Changing a nanobody against the regulatory protein zeste

The surface this nanobody covers is a mostly helical patch of the regulatory protein zeste from Chrysomelidae, where hydrophobic side chains lie among charged ones. The target sequence may represent just one domain of the protein.

Target: MEKRLKTHPSQWAIFLDFAEKNPQILTKKFDGVNGRKKYLELWEEITEVLNSMGYLNKSVDKWQKAVADWKSKVKPKAAELNRGVRQTGGGGPLPQLNENEMRLINILGRFVTGVQTNKELGL

Starting nanobody: QVQLQESGGGLVQAGGSLRLSCAVSGIAVSKAIMYWYRQAPGKQRELVAIIARLGILIYADSAKGRFTISRDNTKNTVYLQMDNLKPEDTAVYYCNAGRRGVSYWGQGTQVTVSS

Backbone model:
């Protein structure tokens, strides 16, 4: 086993597929009497799926922290890119967000207020 | 005791279709995360598709748009519909059930796609 593995890009891709269909996993907004139970079940489920992929394994709490940390890194990067594009008229389509990062921002923009989407970034 | 048995493999021309079945006993497919994996000769086993307990469907990039996973809770069976098959889809296909940290495997079924 590799000792310093980060979350593999394939694990993020799978997580994003899951989150696109279950946005409450990112928004933490629950509907109905059983909403919290569903949220916990979703996290248990995605944890088991991610751990089955043959890469780094984490507990539920550690996967939740990994996602929170990832959001904290990507959101400021996306905001800086958006300001630069508007000021310079898109003066260089530098690939500062990778495909998974762009997908994350797009999901957050649809379901979390205050986050600019790929449409707002001109991408 | 939990048993998984794959069927529906065989030889097919490129562009053709196959439907794989995984009959499960000893565990309800609705209470497990069900997976399809494949392994070509000399290669590592790779994920193809997942149907999660809550009905969420996840596909590997190689399967998107061509393969469809489904389940029938009444028959306790999981399916993989494979359309527009290509020679690179040639592999042994395995069904897997995951529940409470335990993994159960079928014996595999051979799919061979000729050009």
């Amino acid at each position: 086993m590799e000792k310093r593995l980060k979350t593999h890009p394939s694990q993020w891709a799978i997580f994003l597929d899951f989150a696109e269909k279950n946005p409450q996993i990112l928004t933490k907004k629950f509907d109905g009497v059983n909403g919290r139970k569903k949220y916990l079940e979703l996290w248990e489920e995605i944890t088991e799926v991610l751990n089955s992929m043959g890469y780094l394994n984490k507990s539920v709490d550690k996967w939740q922290k990994a996602v929170a940390d990832w959001k904290s890194k990507v959101k400021p990067k996306a905001a800086e890119l958006n300001r630069g594009v508007r000021q310079t008229g898109g003066g260089g389509p530098l690939p500062q967000l990778n495909e998974n990062e762009m997908r994350l921002i797009n999901i957050l923009g649809r379901f979390v207020t205050g986050v600019q989407t790929n449409k707002e970034l001109g991408l | 005791q939990v048993q998984l048995q794959e069927s529906g493999g065989g030889l097919v021309q490129a562009g053709g279709s196959l439907r794989l079945s995984c009959a499960v006993s000893g565990i309800a497919v609705s209470k497990a995360i069900m997976y399809w994996y494949r392994q070509a000769p000399g290669k590592q086993r790779e994920l193809v598709a997942i149907i999660a307990r809550l009905g969420i469907l996840i596909y590997a990039d190689s399967a998107k748009g061509r393969f469809t996973i489904s389940r029938d809770n009444t028959k306790n069976t999981v399916y993989l519909q494979m359309d527009n098959l290509k020679p690179e889809d040639t592999a042994v296909y395995y069904c897997n059930a995951g529940r409470r940290g335990v993994s159960y495997w079928g014996q595999g079924t051979q799919v061979t796609v000729s050009s």

Residues are numbered sequentially along each chain, not by an antibody scheme. All structures here are computed, and every gain or loss of binding is a model's prediction for that variant, not a measurement.

At the start, the binder's CDR2 loop lies against target I14, F18, L42, E45, E48 and V49. Its CDR1 meets target E45, E48, V49 and S52, and its framework residue Y37 hydrogen-bonds to the S52 backbone. Each design is made from the best design so far and compared with it, and every change is to the binder.

Design 1. The change is R53H, in CDR2. The arginine forms salt bridges with target E45 and E48, and its backbone hydrogen-bonds to E45. As long as R53H is included, the binder is predicted to underperform the starting design. The model cannot place this variant reliably, so its contacts are unknown. Histidine is shorter and mostly uncharged at neutral pH, which probably makes it a poor partner for the glutamates. The change is dropped.

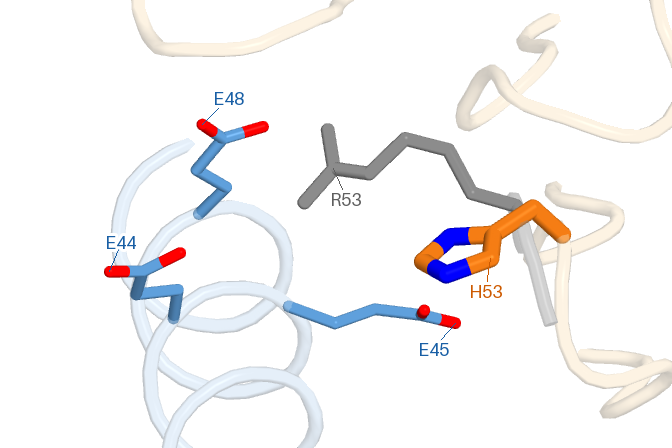
R53H near target E44, E45 and E48, with the old side chain in gray, the new one in orange and target residues in blue. Only one of the repeated predictions is pictured each time, with dashes for its possible hydrogen bonds; some don't hold up in repeat predictions, and the text doesn't count them.

Design 2. The binder is changed by L57I/R100H. L57 in CDR2 has no lasting contact with the target, and R100 in CDR3 only grazes target E48. The predicted result is no net effect on binding. I57 hydrogen-bonds to target K21 through its backbone, which needs no particular side chain, and H100 stays at the fringe of E48. Neither side chain seems to contribute much, and neither is kept.

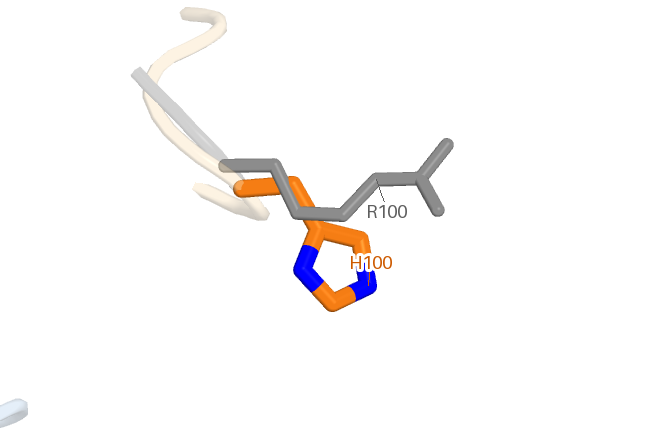
R100H, with no target residue close enough to be drawn.

Design 3. In I58L/R99S, the old CDR2 isoleucine rests against target I14, while the old CDR3 arginine just brushes target E48. The variant shows improved binding in the prediction. L58 spreads across target I14, D17 and F18, and S99 remains marginal. Binder K64 also comes near target R103, a pairing of like charges that is unlikely to help. The broader contact at 58 might explain the gain, but this design cannot separate the two changes. Both are carried forward.

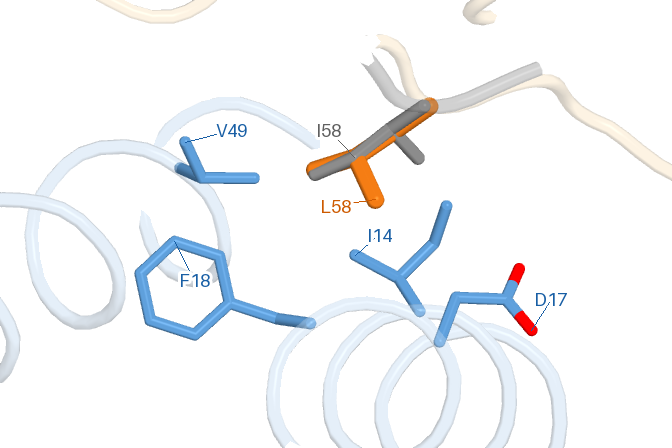
I58L among target I14, D17, F18 and V49.

Design 4. L54K replaces a CDR2 leucine that, in the current model, makes only glancing contact with target K38, L42 and E45. Following this change, the binder is expected to hold the target about as tightly as the best design so far. The lysine skims target E41 and E45 without forming a salt bridge, while binder R53 settles against E45. A positive charge that is merely near acidic residues apparently earns little. L54 stays.

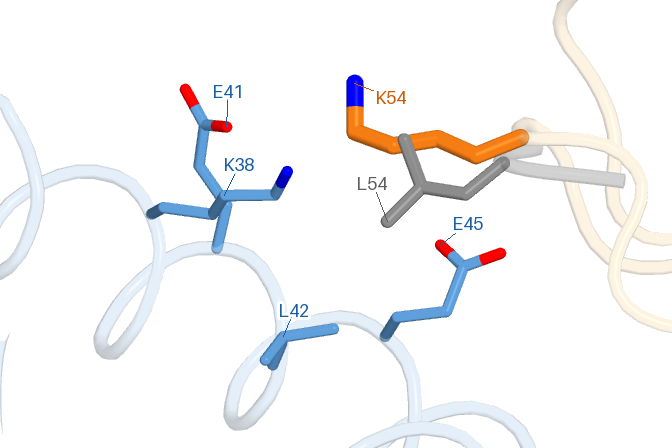
L54K beside target K38, E41, L42 and E45.

Design 5. I56T alters a CDR2 residue that leans on target F18. Under this variant, the modelled interaction is strongly favored. Threonine keeps the F18 contact, adds contact with target K21 and hydrogen-bonds to target N22, a loop residue. Like isoleucine it is branched close to the backbone, but it carries a hydroxyl as well as a methyl group. That probably suits a spot where an aromatic ring borders a polar amide. This becomes the best design so far.

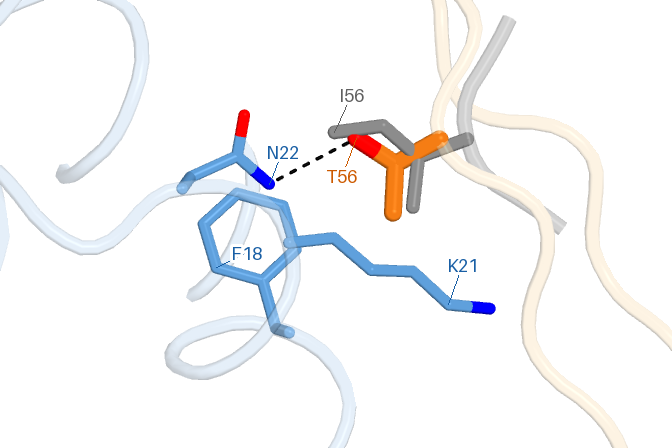
I56T with target F18, K21 and N22.

Design 6. R53H is now made with T56, L58 and S99 in place. Here the arginine has a salt bridge to target E48 and a backbone hydrogen bond to target E45. The computed binding outlook is negative. Histidine keeps the backbone bond and adds a side-chain hydrogen bond to E45, but the link to E48 is gone. The new bond seems an inadequate substitute for the charge pair, and R53 is retained.

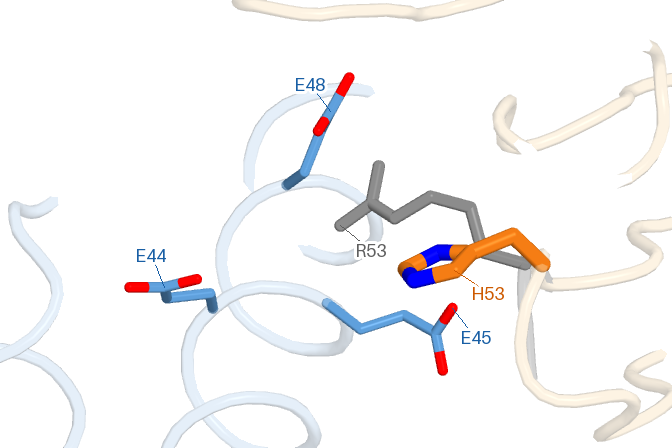
R53H facing target E44, E45 and E48.

Design 7. L54I/L58I swaps two CDR2 leucines for their isomer. L54 now lies against target L42 and E45, with a backbone hydrogen bond to E45, and L58 covers target I14, D17 and F18. With this pair included, the binder is predicted to fall short of the best design so far. I58 keeps the same partners, but I54 leaves L42 and E45 for F18. Elsewhere, binder R53 gains a salt bridge to E45, the backbone of binder S99 bonds to E48, and binder K64 moves away from target R103. These apparent gains do not compensate. The shift at 54 is the likelier cause, though it is not tested alone, and both leucines stay.

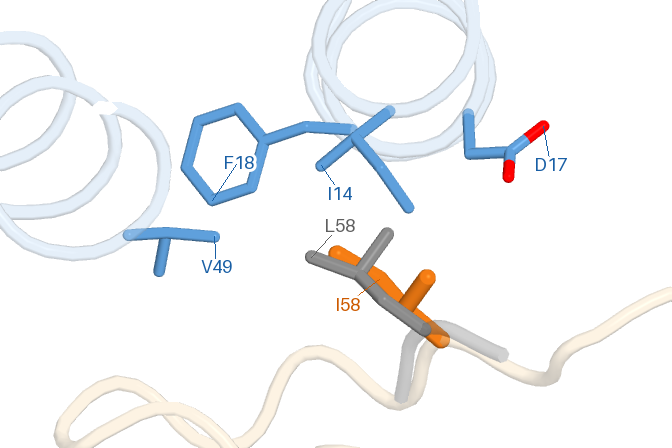
L58I next to target I14, D17, F18 and V49.

Design 8. The binder is changed by A52F, at a CDR2 alanine that touches only target E45. What follows, in the model, is enhanced binding. The phenyl ring reaches target F18, E45, I46 and V49, probably filling a largely hydrophobic hollow that alanine leaves open. Binder Y35 shifts from target S52 to V49, and R53 lies closer against E45. Binder Y37 loses its bond to the S52 backbone and L58 loses target I14, yet the trade is favorable. F52 is carried forward.

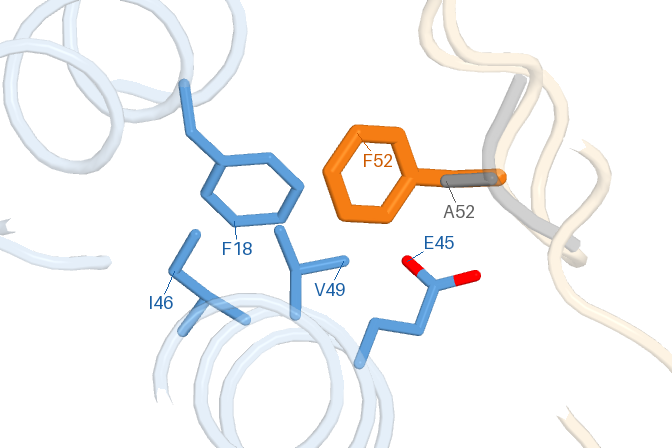
A52F among target F18, E45, I46 and V49.

Design 9. A32L/L57A changes a CDR1 alanine with no regular target contact and a CDR2 leucine whose backbone now hydrogen-bonds to target K21. The variant shows essentially unchanged predicted binding. L32 finds no partner, and A57 preserves the bond to K21, as a main-chain interaction should allow. Neither change is adopted.

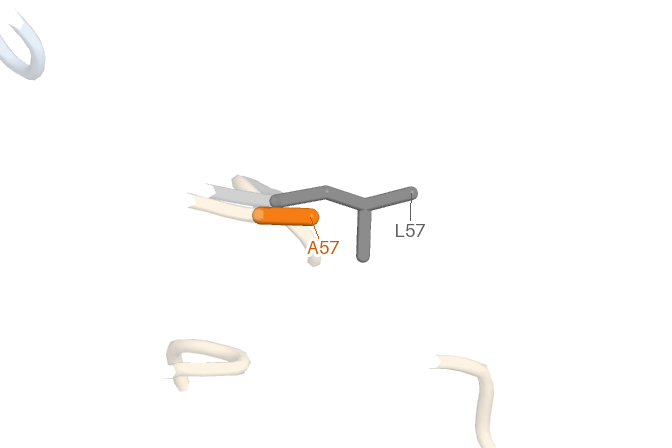
L57A, with no target residue near enough to appear.

Design 10. Y35T/R53H alters the CDR1 tyrosine that rests on target V49, along with the arginine that lies against target E45 and pairs with E48. Following these changes, the binder is predicted to bind much less tightly. T35 loses touch with the target. H53 still contacts and hydrogen-bonds to E45, but lacks the backbone bond and the E48 salt bridge, and a new bond from binder Y37 to target S52 does not make up for this. The drop exceeds those seen for R53H alone, which hints that the lost V49 contact also costs something, although the backgrounds differ. Both changes are discarded.

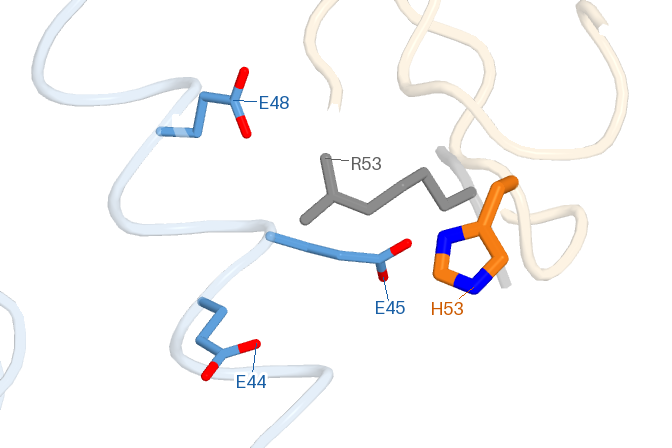
R53H alongside target E44, E45 and E48.

Design 11. F52H replaces the ring that sits among target F18, E45, I46 and V49. Under this variant, the predicted interaction is strongly disfavored. No dependable binding arrangement emerges, so there are no new contacts to inspect. Histidine is aromatic but polar, and burying its nitrogens without hydrogen-bond partners would be costly. The site appears to want hydrophobic bulk, not just any ring, and F52 stays.

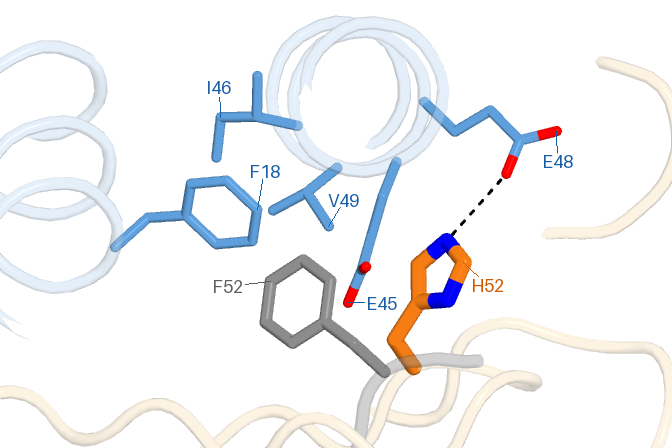
F52H with target F18, E45, I46, E48 and V49.

Design 12. I33F enlarges a CDR1 residue that nestles against target E45, E48 and V49. The modelled binding outlook is unfavorable. Phenylalanine touches the same residues, and the backbone of binder G101 gains a bond to E48. However, binder R53 loses its close fit and backbone bond to E45, and its salt bridge moves from E48 to E45. The larger ring probably disturbs the arginine's placement. I33 is kept.

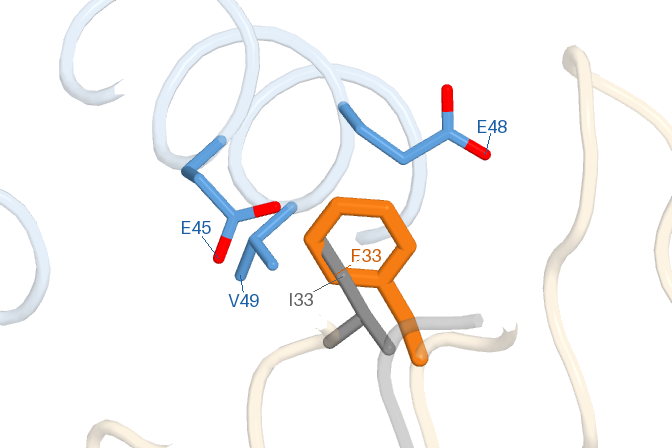
I33F against target E45, E48 and V49.

Design 13. Y35H/R100F changes the tyrosine on target V49 and the CDR3 arginine at the edge of target E48. With both included, the binder is expected to track the best design so far closely. H35 touches V49 only lightly, and F100 is as peripheral as the arginine was. Unless the two effects cancel, position 35 tolerates a smaller ring and position 100 needs no charge. The pair is not kept.

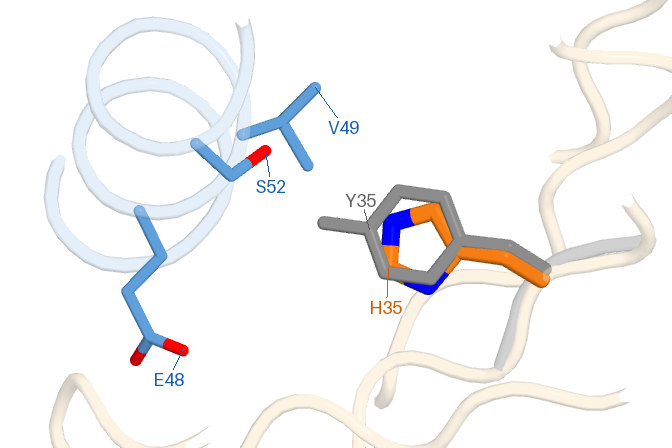
Y35H near target E48, V49 and S52.

Design 14. The binder is changed by R53Y/L54N. Both old residues lie against target E45 and bond to it through their backbones; R53 also pairs with target E48, and L54 touches target E41 and L42. The predicted consequence is impaired binding. Both new residues hold on to E45, N54 adds hydrogen bonds to target N22 and E45, and the backbones of binder S99 and R100 bond to E48. Yet the salt bridge is lost, as are the contacts with E41 and L42. Either loss could be responsible, and the extra hydrogen bonds do not offset them. Both changes are dropped.

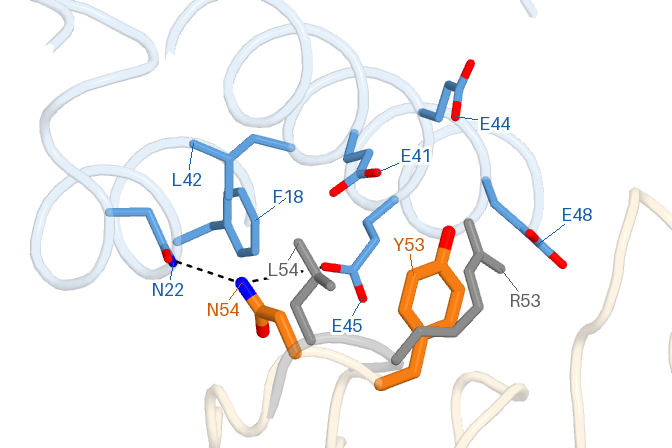
R53Y/L54N with target F18, N22, E41, L42, E44, E45 and E48.

Design 15. I33K puts a lysine in place of the isoleucine that contacts target E45, E48 and V49. The variant shows sharply reduced binding in the prediction. The model gives no trustworthy placement, so the reason can only be inferred. Despite the nearby acids, isoleucine probably works by fitting against V49 and the carbon stems of the glutamates, a job for which a flexible, charged side chain is poorly suited. I33 remains.

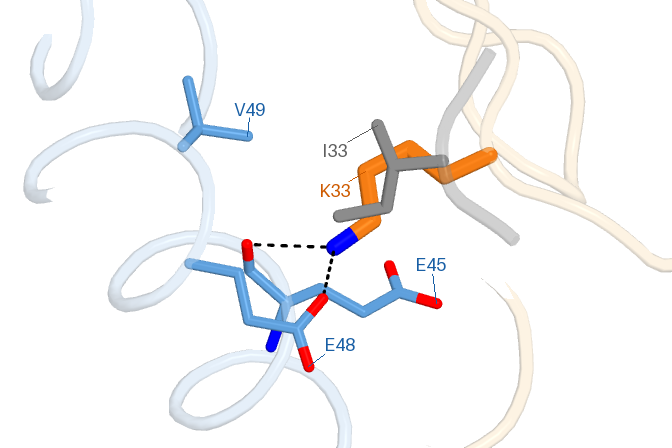
I33K beside target E45, E48 and V49.

Design 16. R100S shortens the CDR3 arginine that grazes target E48. Following this change, the binder is predicted to bind about as tightly as before. Serine makes no consistent contact with the target. Together with the histidine and phenylalanine variants, this suggests that side chain 100 matters little. The change is not adopted.

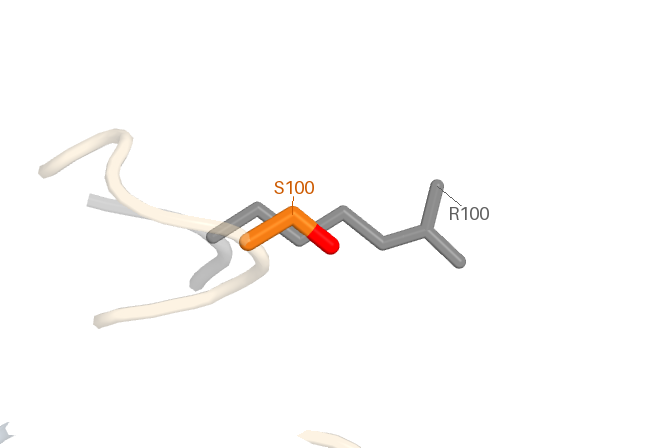
R100S, with no target residue within drawing range.

Design 17. L58I/S99R restores two starting residues. At this stage L58 lies against target D17 and F18, and S99 only brushes target E48. Under this variant, the computed interaction is essentially unaffected. I58 covers target I14, D17 and F18, while R99 has no stable contact. The advantage seen in design 3 is therefore not apparent once T56 and F52 are present, perhaps because isoleucine now reaches D17 and F18 too. L58 and S99 stay.

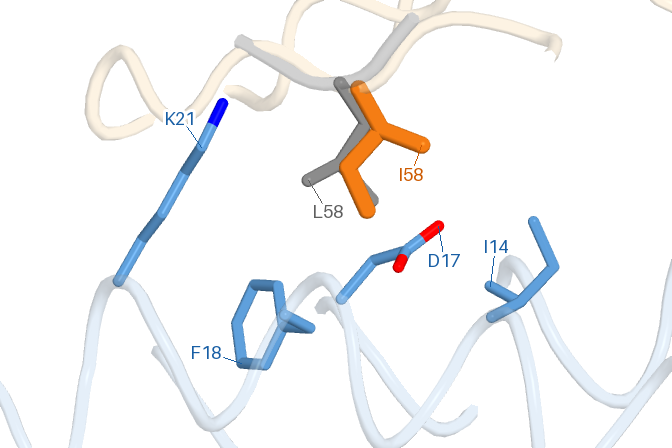
L58I with target I14, D17, F18 and K21.

Design 18. S99R is made alone, replacing the serine at the margin of target E48. The predicted binding outlook is neutral. The arginine again finds no lasting partner. Read with design 17, this suggests that neither reversal matters much on this background, and S99 is retained.

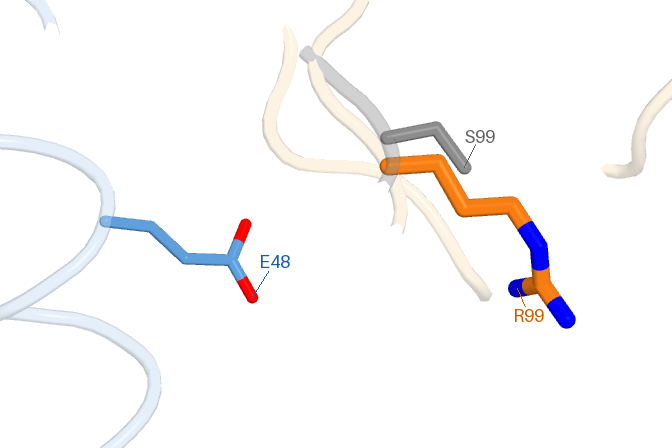
S99R near target E48.

Design 19. Y35F removes the hydroxyl from the CDR1 tyrosine that rests on target V49. With this change included, the binder is predicted to roughly match the best design so far. Phenylalanine keeps the V49 contact, so the hydroxyl appears dispensable in this arrangement. Y35 stays.

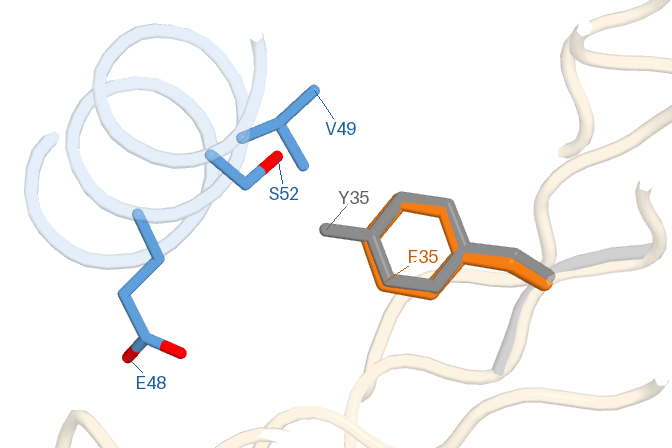
Y35F beside target E48, V49 and S52.

The best design overall is design 8, which carries A52F/I56T/I58L/R99S. It is predicted to bind far better than the starting nanobody, and its interface is modelled with confidence.

Final nanobody: QVQLQESGGGLVQAGGSLRLSCAVSGIAVSKAIMYWYRQAPGKQRELVAIIFRLGTLLYADSAKGRFTISRDNTKNTVYLQMDNLKPEDTAVYYCNAGSRGVSYWGQGTQVTVSS

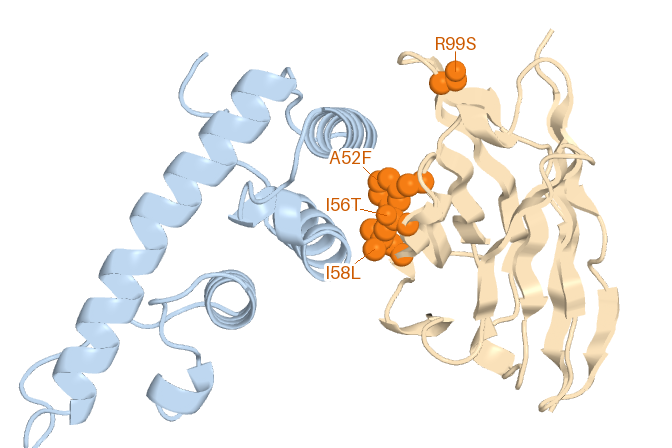
The final complex, with the target in pale blue, the binder in pale orange and the side chains that differ from the start as orange spheres.

The predictions favor an interface carried by CDR2, with support from CDR1. Binder position 52 wants a large hydrophobic side chain such as phenylalanine among target F18, I46 and V49. Position 56 is best served by threonine, which touches target F18 and hydrogen-bonds to N22 and gives the largest predicted gain of any step. Position 53 favors arginine, lying along target E45 and paired with E48, and position 33 favors a compact hydrophobic residue such as isoleucine against E45, E48 and V49.

Around this core, the predictions are more permissive. Position 35 accepts tyrosine or phenylalanine on target V49, and apparently histidine. Position 58 takes leucine or isoleucine over target D17 and F18. Leucine is a sound choice at 54, although lysine does about as well on an earlier background. Position 57 contributes through its backbone, and the side chains at 32, 99 and 100 seem to matter little.

The predictions argue against a polar ring at 52, extra bulk or charge at 33, and giving up the arginine at 53, even in exchange for new hydrogen bonds. Although this surface is rich in glutamate, adding positive charge at 33, 54 or 99 brings no predicted gain, so a charge seems useful only where it is placed to form a salt bridge.